The target is an SRPBCC family protein from Nocardiaceae.

Target sequence: MTVVKVQRSIDAPIEVVFDAYTDHAALALVPGIVSAAVVRPGDTEPNGLGAIREVNAGVTWFREEITAFDRPVLMEYRIRRSRPPLQHRLGRVEFESTSPDTTLITWTSEFDSSVRGIGFVFGPASKIIASAGFSWILKCLDDRIGS

Starting binder sequence: EEEEDEEDDEEAAELADVLLKLLKKRNNGFLMYLAKEALEIFVEAEDSEDVQDAIYLLDFMELSASEEEREELEEIRRVFERRYRRYAEEEEEE

The predicted pose of the binder on its target:
Amino acid sequence: MTVVKVQRSIDAPIEVVFDAYTDHAALALVPGIVSAAVVRPGDTEPNGLGAIREVNAGVTWFREEITAFDRPVLMEYRIRRSRPPLQHRLGRVEFESTSPDTTLITWTSEFDSSVRGIGFVFGPASKIIASAGFSWILKCLDDRIGS
Amino acid sequence: EEEEDEEDDEEAAELADVLLKLLKKRNNGFLMYLAKEALEIFVEAEDSEDVQDAIYLLDFMELSASEEEREELEEIRRVFERRYRRYAEEEEEE
């Protein structure tokens, strides 16, 4: 069982940060992500509950379903398929106003990685790689909001 | 024990030199960010398993690196692997 948790404080109101993070197609703007798209829109919002996103990061690829969507404080997701394979238990992104113009994002992911994933071995490697990847995505998000 | 400090200073100088090369050539902020993360893990490393974590991150970076970037990453890798071997030898003596 591997748990990754990263945090970032972004100088913007919670609604702004939530909308920017949950614009799934905008993941394609992150250097290192080849493509990202919503392949099935959500039940009431395109990016919300029930949406399925696909994210291609080159050597890794993910198909993820949005399983909770409590605007503007919470989004949860499950990786339904991936390359390399992994047993994903929970993706959770929490948003908290620390002031009217500042938001703390906490991104948690719980999974078991497969040894069959060539190039991504057992637990420790996947934890460090995912932690760096999540931190990079949040940094790029912060930069986009502040531009 | 005292000679380890001189090796650590030399390692830091080698890594700073590679970092400067990457900075001068960079329009790729992602690779630079990952290199910084790997260096932070390495500097704080207390055993061979910590150093191995930094090496795992280098392995990931090499998957998407250009030929020139790979050469620079190889310089960093040589430093990480040297410390890995040193820590691993020390651990086997206990």
């Amino acid at each position: 069982m591997t748990v990754v948790k990263v945090q970032r404080s972004i100088d913007a109101p919670i609604e702004v940060v939530f909308d920017a993070y949950t614009d799934h197609a905008a993941l394609a703007l992150v250097p290192g992500i080849v493509s990202a798209a919503v392949v099935r829109p959500g039940d009431t919002e395109p990016n919300g509950l029930g949406a399925i996103r696909e994210v291609n990061a080159g050597v890794t690829w993910f198909r993820e379903e949005i399983t909770a969507f409590d605007r503007p404080v919470l989004m949860e997701y499950r990786i339904r398929r991936s390359r390399p394979p992994l047993q994903h238990r929970l993706g959770r992104v929490e948003f908290e106003s620390t002031s009217p113009d500042t938001t703390l994002i906490t991104w948690t992911s719980e999974f078991d990685s497969s040894v069959r994933g060539i190039g991504f071995v057992f637990g420790p490697a996947s934890k460090i790689i995912a932690s760096a990847g999540f931190s990079w995505i949040l940094k790029c998000l912060d930069d986009r909001i502040g531009s | 024990e005292e000679e380890e400090d001189e090796e650590d200073d030399e390692e830091a100088a080698e890594l700073a030199d590679v970092l400067l090369k990457l900075l001068k050539k960079r329009n790729n902020g992602f690779l630079m960010y990952l290199a910084k993360e790997a260096l932070e893990i390495f500097v704080e490393a207390e055993d061979s398993e910590d150093v191995q974590d930094a090496i795992y991150l280098l392995d990931f970076m090499e998957l998407s690196a250009s030929e020139e970037e790979r050469e620079e990453l190889e310089e960093i890798r040589r430093v990480f692997e040297r410390r890995y071997r040193r820590y691993a030898e020390e651990e086997e003596e206990e």

Every structure described here, and every gain, loss or lack of change in binding, was computed rather than measured.

## Round 1: Positions 29, 34 and 63

The predicted effect of Gly29→Thr/Leu34→Ala/Leu63→Arg on binding, judged against the starting design, was a reduction. In helix 2 of the binder, Gly29 had grazed the target's Trp136 and Leu34 had just reached its Ala132. Leu63, in helix 3, had rested against the target's Val59. The variant could not be placed reliably on the target, so its new contacts were unknown. Shortening one leucine and replacing another with a charged residue may have cost hydrophobic packing, but the substitutions could not be judged separately. The starting design remained the parent, the best design so far and the basis for the next round.

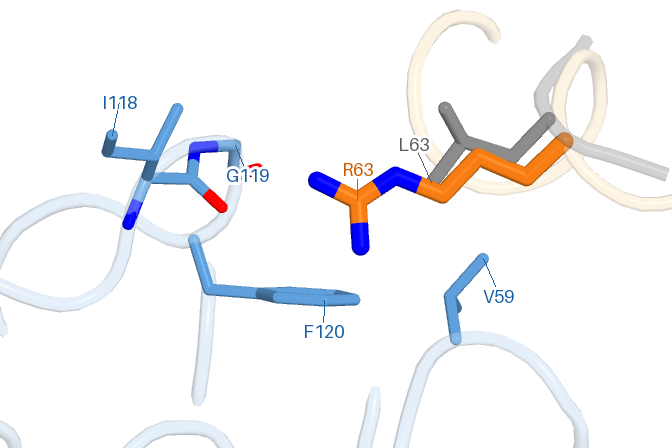
Leu63→Arg near target Val59, Ile118, Gly119 and Phe120, with the variant laid onto the parent's pose; in close-ups the old side chain is gray, the new one orange and the target's residues blue. Only one of the repeated predictions is pictured each time, with dashes for its possible hydrogen bonds; only those that persist from model to model count as bonds in the text.

## Round 2: Position 53

For the Asp53→Ala variant, binding to the target probably deteriorated. The binder's Asp53, in helix 3, had lain against the target's Ile128, and no dependable binding geometry emerged with alanine. Alanine might seem the better neighbour for a hydrophobic residue, but it is also shorter. The extra reach or the charge of aspartate may have mattered, and the substitution was dropped.

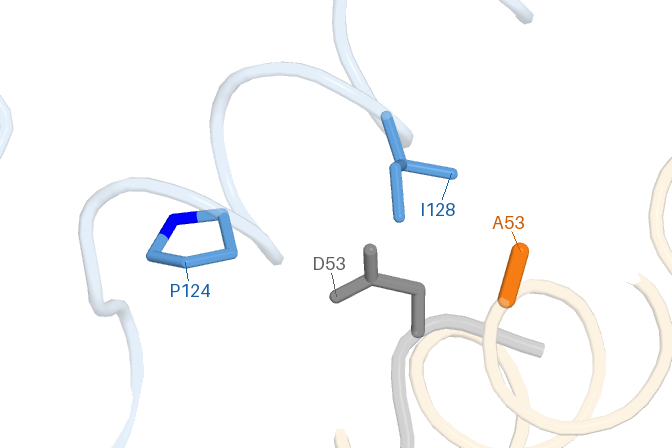
Asp53→Ala with target Pro124 and Ile128.

## Round 3: Position 34

Leu34→Lys left the design a weaker binder in the prediction. The binder's Leu34 had made only glancing contact with the target's Ala132, and the variant's position on the target was uncertain. So light a contact hardly explained the loss. Leucine may have supported the binder's own fold or provided a nonpolar surface that neither lysine nor the alanine of round 1 could match. Leu34 stayed.

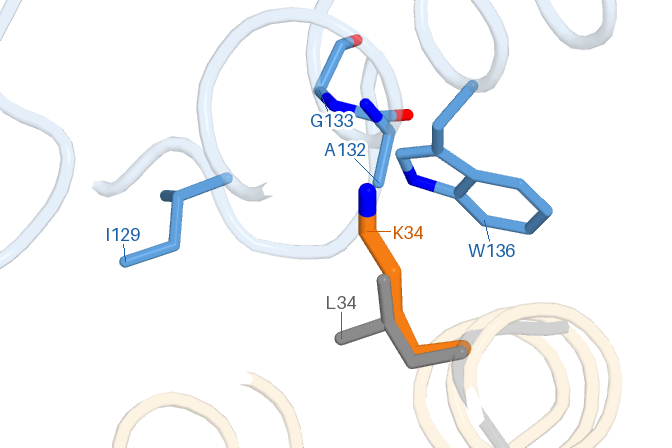
Leu34→Lys, laid onto the parent's pose, with target Ile129, Ala132, Gly133 and Trp136.

## Round 4: Position 63

The Leu63→Ala variant of the binder was predicted to lose affinity. Leucine had met the target's Val59, a pairing of branched hydrophobic side chains, whereas the alanine variant had no well-defined placement. A methyl group was probably too small to fill the same space. Together with the arginine of round 1, this suggested a need for both bulk and nonpolar character, and Leu63 was retained.

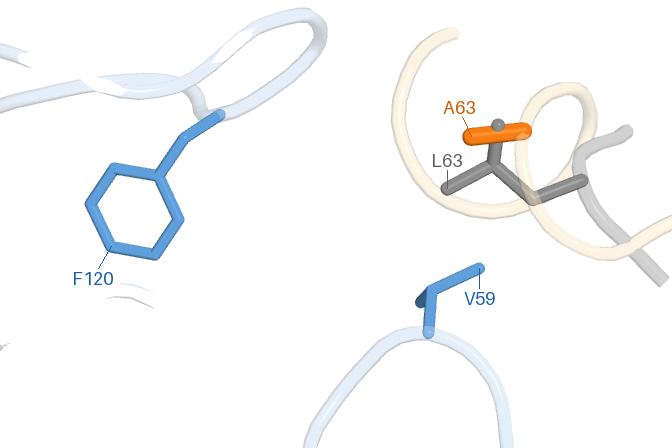
Leu63→Ala with target Val59 and Phe120.

## Round 5: Position 60

Judged against the parent, the computed effect of Phe60→Ile was a reduction in binding. Phe60, in the binder's helix 3, had pressed against the target's Ile129. With isoleucine, the model of the complex was too uncertain to read contacts from. Both residues are hydrophobic, so the loss pointed to size or shape: a shorter, branched side chain may not cover what a flat ring does. The parent kept Phe60.

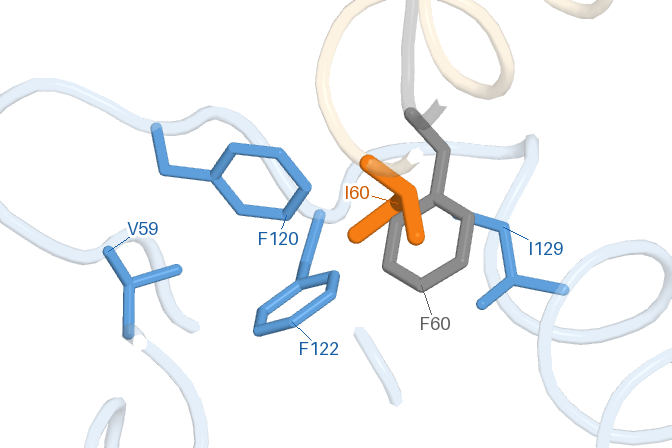
Phe60→Ile with target Val59, Phe120, Phe122 and Ile129.

## Round 6: Position 83

For the Arg83→Val variant, predicted binding to the target improved. Position 83 lay in the binder's helix 4, and neither arginine nor valine made a persistent contact with the target. The contacts therefore did not explain the gain, though an indirect effect on the binder's helix packing or overall charge was possible. The Val83 variant became the parent.

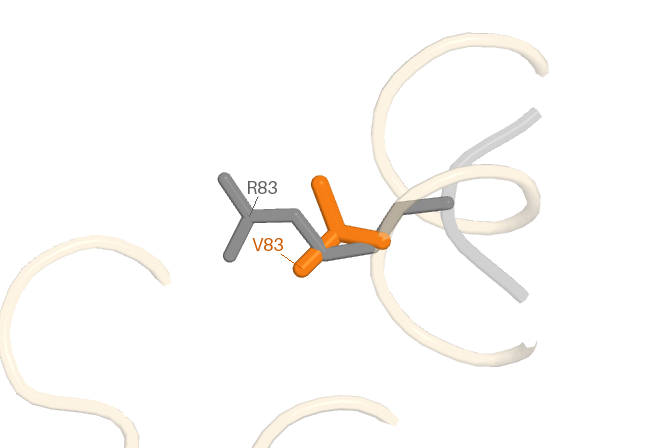
Arg83→Val, with no target residue close enough to be drawn.

## Round 7: Positions 30, 33 and 59

Phe30→Arg/Tyr33→Ala/Asp59→Arg was expected to leave the design a much weaker binder. In helix 2, Phe30 had lain against the target's Pro31, Gly32 and Trp136, and Tyr33 against its Ser135, Trp136 and Lys139. The binder's Asp59, in helix 3, had no lasting target contact.

No trustworthy arrangement was found for the variant. Aromatic rings offer broad surfaces to tryptophan and proline, so losing both rings beside the target's Trp136 was a plausible cause. The charge reversal at position 59 could also have contributed. None of the substitutions was kept.

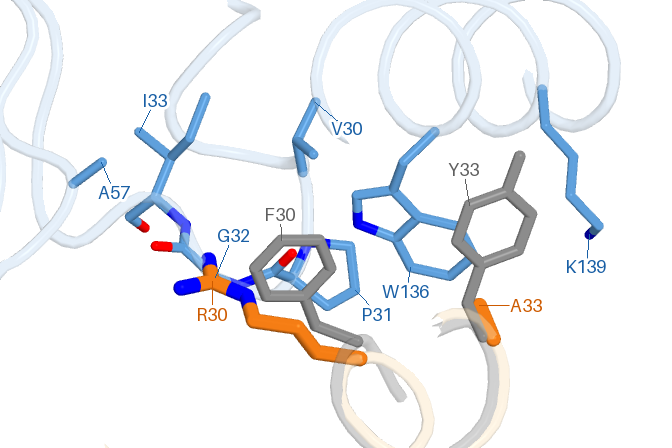
Phe30→Arg and Tyr33→Ala, laid onto the parent's pose, with target Val30, Pro31, Gly32, Ile33, Ala57, Trp136 and Lys139.

## Round 8: Position 53

The Asp53→Ala variant, now made on the parent carrying Val83, lost a great deal of predicted affinity. As in round 2, the binder's aspartate had been in contact with the target's Ile128, and the alanine variant could not be positioned with confidence. Seeing a loss on both backgrounds strengthened the case for Asp53, without revealing whether its size or its charge was responsible. It stayed in place.

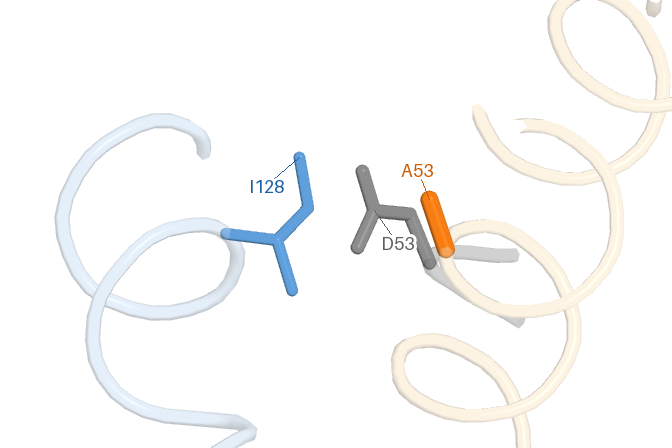
Asp53→Ala, laid onto the parent's pose, with target Ile128.

## Round 9: Position 30

The modelled effect of Phe30→Tyr on binding, relative to the parent, was a large improvement. The binder's phenylalanine had contacted the target's Pro31, Gly32 and Trp136. Tyrosine held on to Gly32 and Trp136 but no longer rested on Pro31.

The substitution preserved the aromatic ring and added a hydroxyl group, which may have shifted how the ring sat. No new partner appeared, however, so the contacts did not account for a gain of this size. Tyr30 was carried forward alongside Val83.

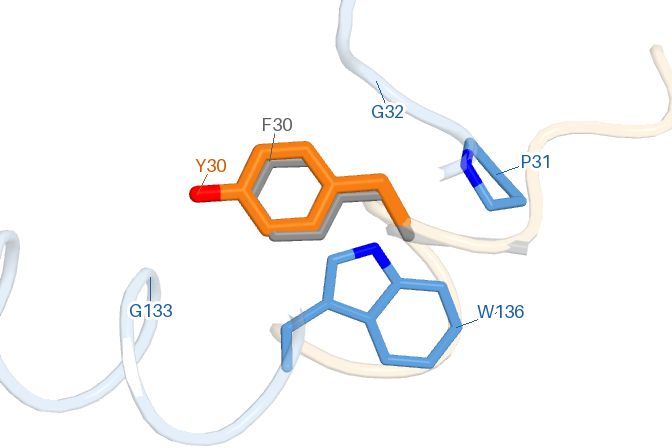
Phe30→Tyr with target Pro31, Gly32, Gly133 and Trp136.

## Round 10: Position 33

For the Tyr33→Phe variant, binding to the target probably persisted about unchanged. In this parent, the binder's Tyr33 lay against the target's Trp136 and Lys139. Phenylalanine kept those partners and also reached Ser135. The hydroxyl thus appeared dispensable, with either ring able to cover the tryptophan and the hydrocarbon part of the lysine. The added contact brought no clear benefit, and the parent kept Tyr33.

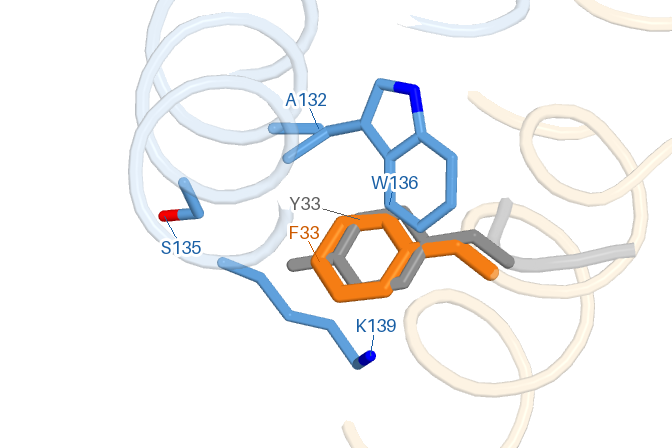
Tyr33→Phe with target Ala132, Ser135, Trp136 and Lys139.

## Round 11: Positions 56, 83 and 94

Tyr56→Gly/Val83→Arg/Glu94→Gln made the design a far weaker binder by prediction. Tyr56, in the binder's helix 3, had spread across the target's Pro124, Ala125 and Ile128. Neither Val83 nor the terminal Glu94 had stayed in touch with the target, and the variant's binding mode was unresolved.

Glycine removed a large side chain from a nonpolar patch, and it also tends to destabilize helices. Yet Val83→Arg undid the favorable substitution of round 6, so the loss could not be assigned to position 56 alone. The parent was unchanged.

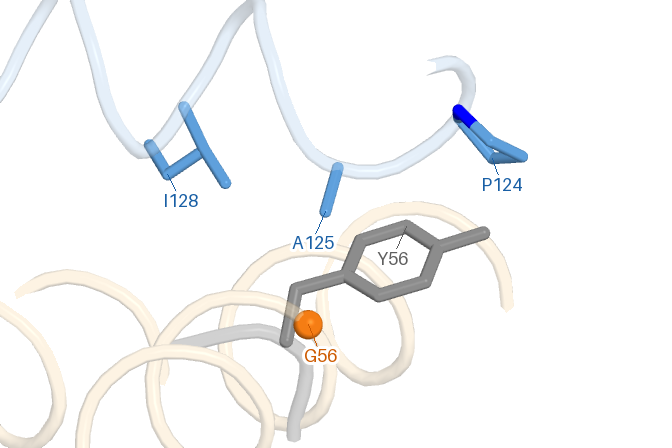
Tyr56→Gly, laid onto the parent's pose, with target Pro124, Ala125 and Ile128.

## Round 12: Positions 30, 33 and 72

The Tyr30→Phe/Tyr33→Phe/Glu72→Val variant of the binder gained predicted affinity. Phe30 contacted the target's Gly32 and Trp136, just as Tyr30 had. Phe33 added Ser135 to the contacts with Trp136 and Lys139. Position 72, in the binder's helix 4, had no steady target partner as either glutamate or valine.

The earlier rounds would not have foretold this result, since Tyr33→Phe alone had been neutral and Tyr30→Phe reversed a large predicted gain. Val72 may have helped indirectly, or the two rings may have fitted better as a pair of phenylalanines, but no variant separated these possibilities. All three substitutions passed into the new parent, which retained Val83.

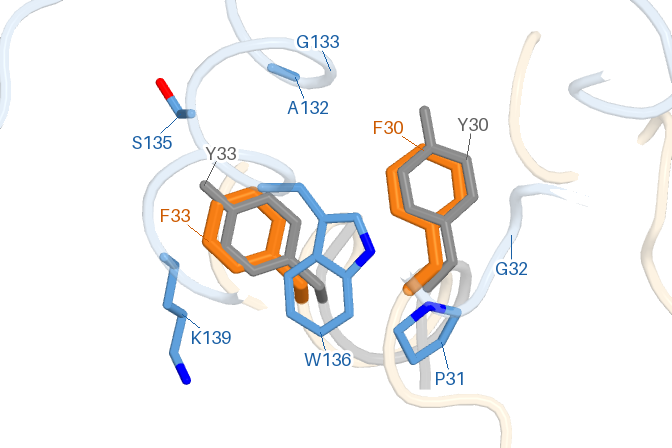
Tyr30→Phe and Tyr33→Phe with target Pro31, Gly32, Ala132, Gly133, Ser135, Trp136 and Lys139.

## Round 13: Position 29

The predicted effect of Gly29→Lys, judged against the parent, was an improvement in binding. Glycine, in the binder's helix 2, had only brushed the target's Trp136. Lysine settled against both Trp136 and Pro31, a residue that Phe30 no longer contacted in this parent.

The methylene groups of a long side chain can lie along such rings while its polar tip stays in water. The shorter, branched threonine of round 1 may have lacked that reach, although it was never tested alone. Replacing glycine may also have steadied the helix. Lys29 joined the parent.

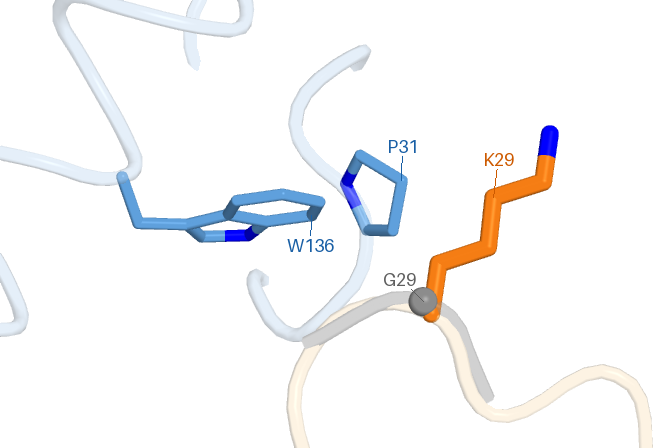
Gly29→Lys with target Pro31 and Trp136.

## Round 14: Position 60

For the Phe60→Leu variant, modelled binding to the target deteriorated. In this parent, the binder's Phe60 contacted the target's Val59, Phe122 and Ile129, while leucine kept only Ile129. This agreed with the isoleucine result of round 5: the smaller aliphatic side chains apparently could not span a hydrophobic site that the ring bridged. Phe60 was retained.

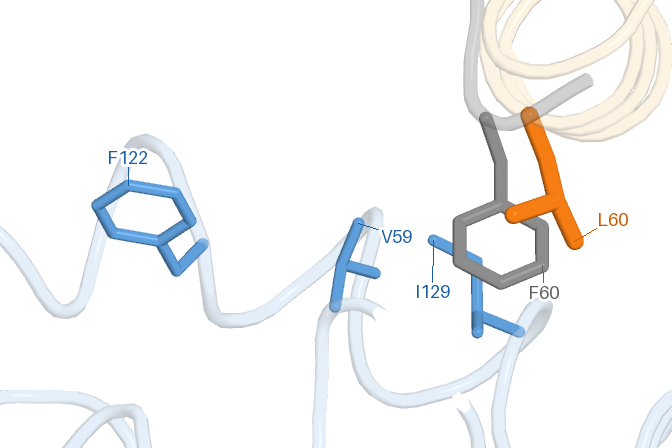
Phe60→Leu with target Val59, Phe122 and Ile129.

## Round 15: Position 33

Phe33→Ile left the design a much weaker binder in the calculations. The binder's Phe33 had covered the target's Ser135, Trp136 and Lys139, and the isoleucine variant had no reliable fit on the target. Tyrosine and phenylalanine had been interchangeable here, whereas isoleucine and, in combination, alanine had accompanied large predicted losses. The site therefore seemed to need a flat aromatic ring, and Phe33 stayed.

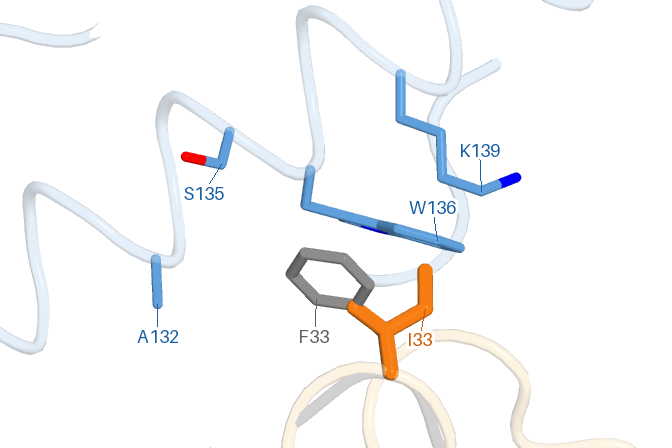
Phe33→Ile, laid onto the parent's pose, with target Ala132, Ser135, Trp136 and Lys139.

## Round 16: Position 29

The Lys29→Gln variant of the binder roughly kept its predicted affinity. Glutamine lay against the target's Pro31 and Trp136, as lysine had. Because an uncharged side chain did about as well, the gain in round 13 probably came from packing or helix stability, with little owed to the positive charge. The parent kept Lys29.

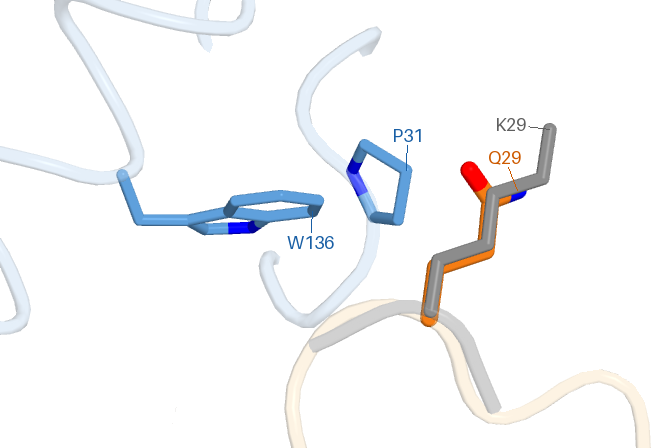
Lys29→Gln with target Pro31 and Trp136.

## The best design and what the target favors

The best design was the parent established in round 13, which differed from the start by Gly29→Lys/Tyr33→Phe/Glu72→Val/Arg83→Val. It was predicted to bind far better than the starting design, and its interface was modelled with confidence.

Final binder sequence: EEEEDEEDDEEAAELADVLLKLLKKRNNKFLMFLAKEALEIFVEAEDSEDVQDAIYLLDFMELSASEEEREVLEEIRRVFERVYRRYAEEEEEE

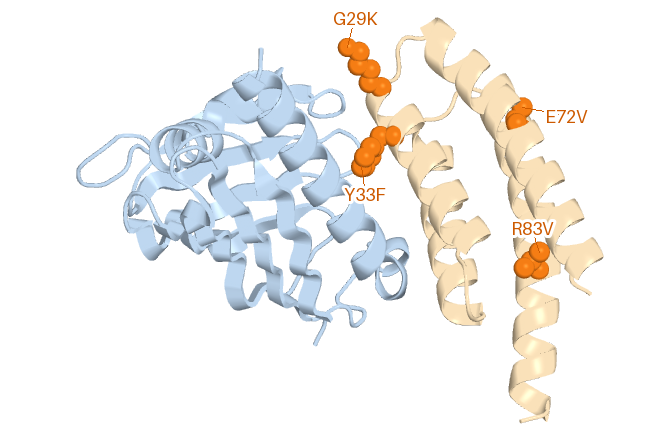
The whole final complex, with the target pale blue, the binder pale orange and the side chains that differ from the start as orange spheres.

The predictions favored a largely hydrophobic interface carried by the binder's helices 2 and 3. In helix 2, positions 29, 30 and 33 gathered around the target's Trp136. Position 29 did best with a long side chain, lysine or glutamine, that also reached the target's Pro31. Positions 30 and 33 favored aromatic rings, with the choice between tyrosine and phenylalanine at 30 possibly depending on the rest of the design.

In helix 3, the predictions favored phenylalanine at 60, bridging the target's Val59, Phe122 and Ile129, and leucine at 63, which lay against Phe122 in the final model. The target's Ile128 was met by the binder's Asp53, Tyr56 and Leu57, along with Ile41 from helix 2. Aspartate was clearly preferred to alanine at 53, while Tyr56 was changed only in combination and Ile41 and Leu57 were never varied. Away from the interface, valine was favored at 83, and Val72 was supported only as part of a group.

The substitutions to avoid, by these predictions, were those that replaced the rings at 33 or 60 with aliphatic side chains, trimmed Asp53 or Leu63 to alanine, or put lysine in place of Leu34.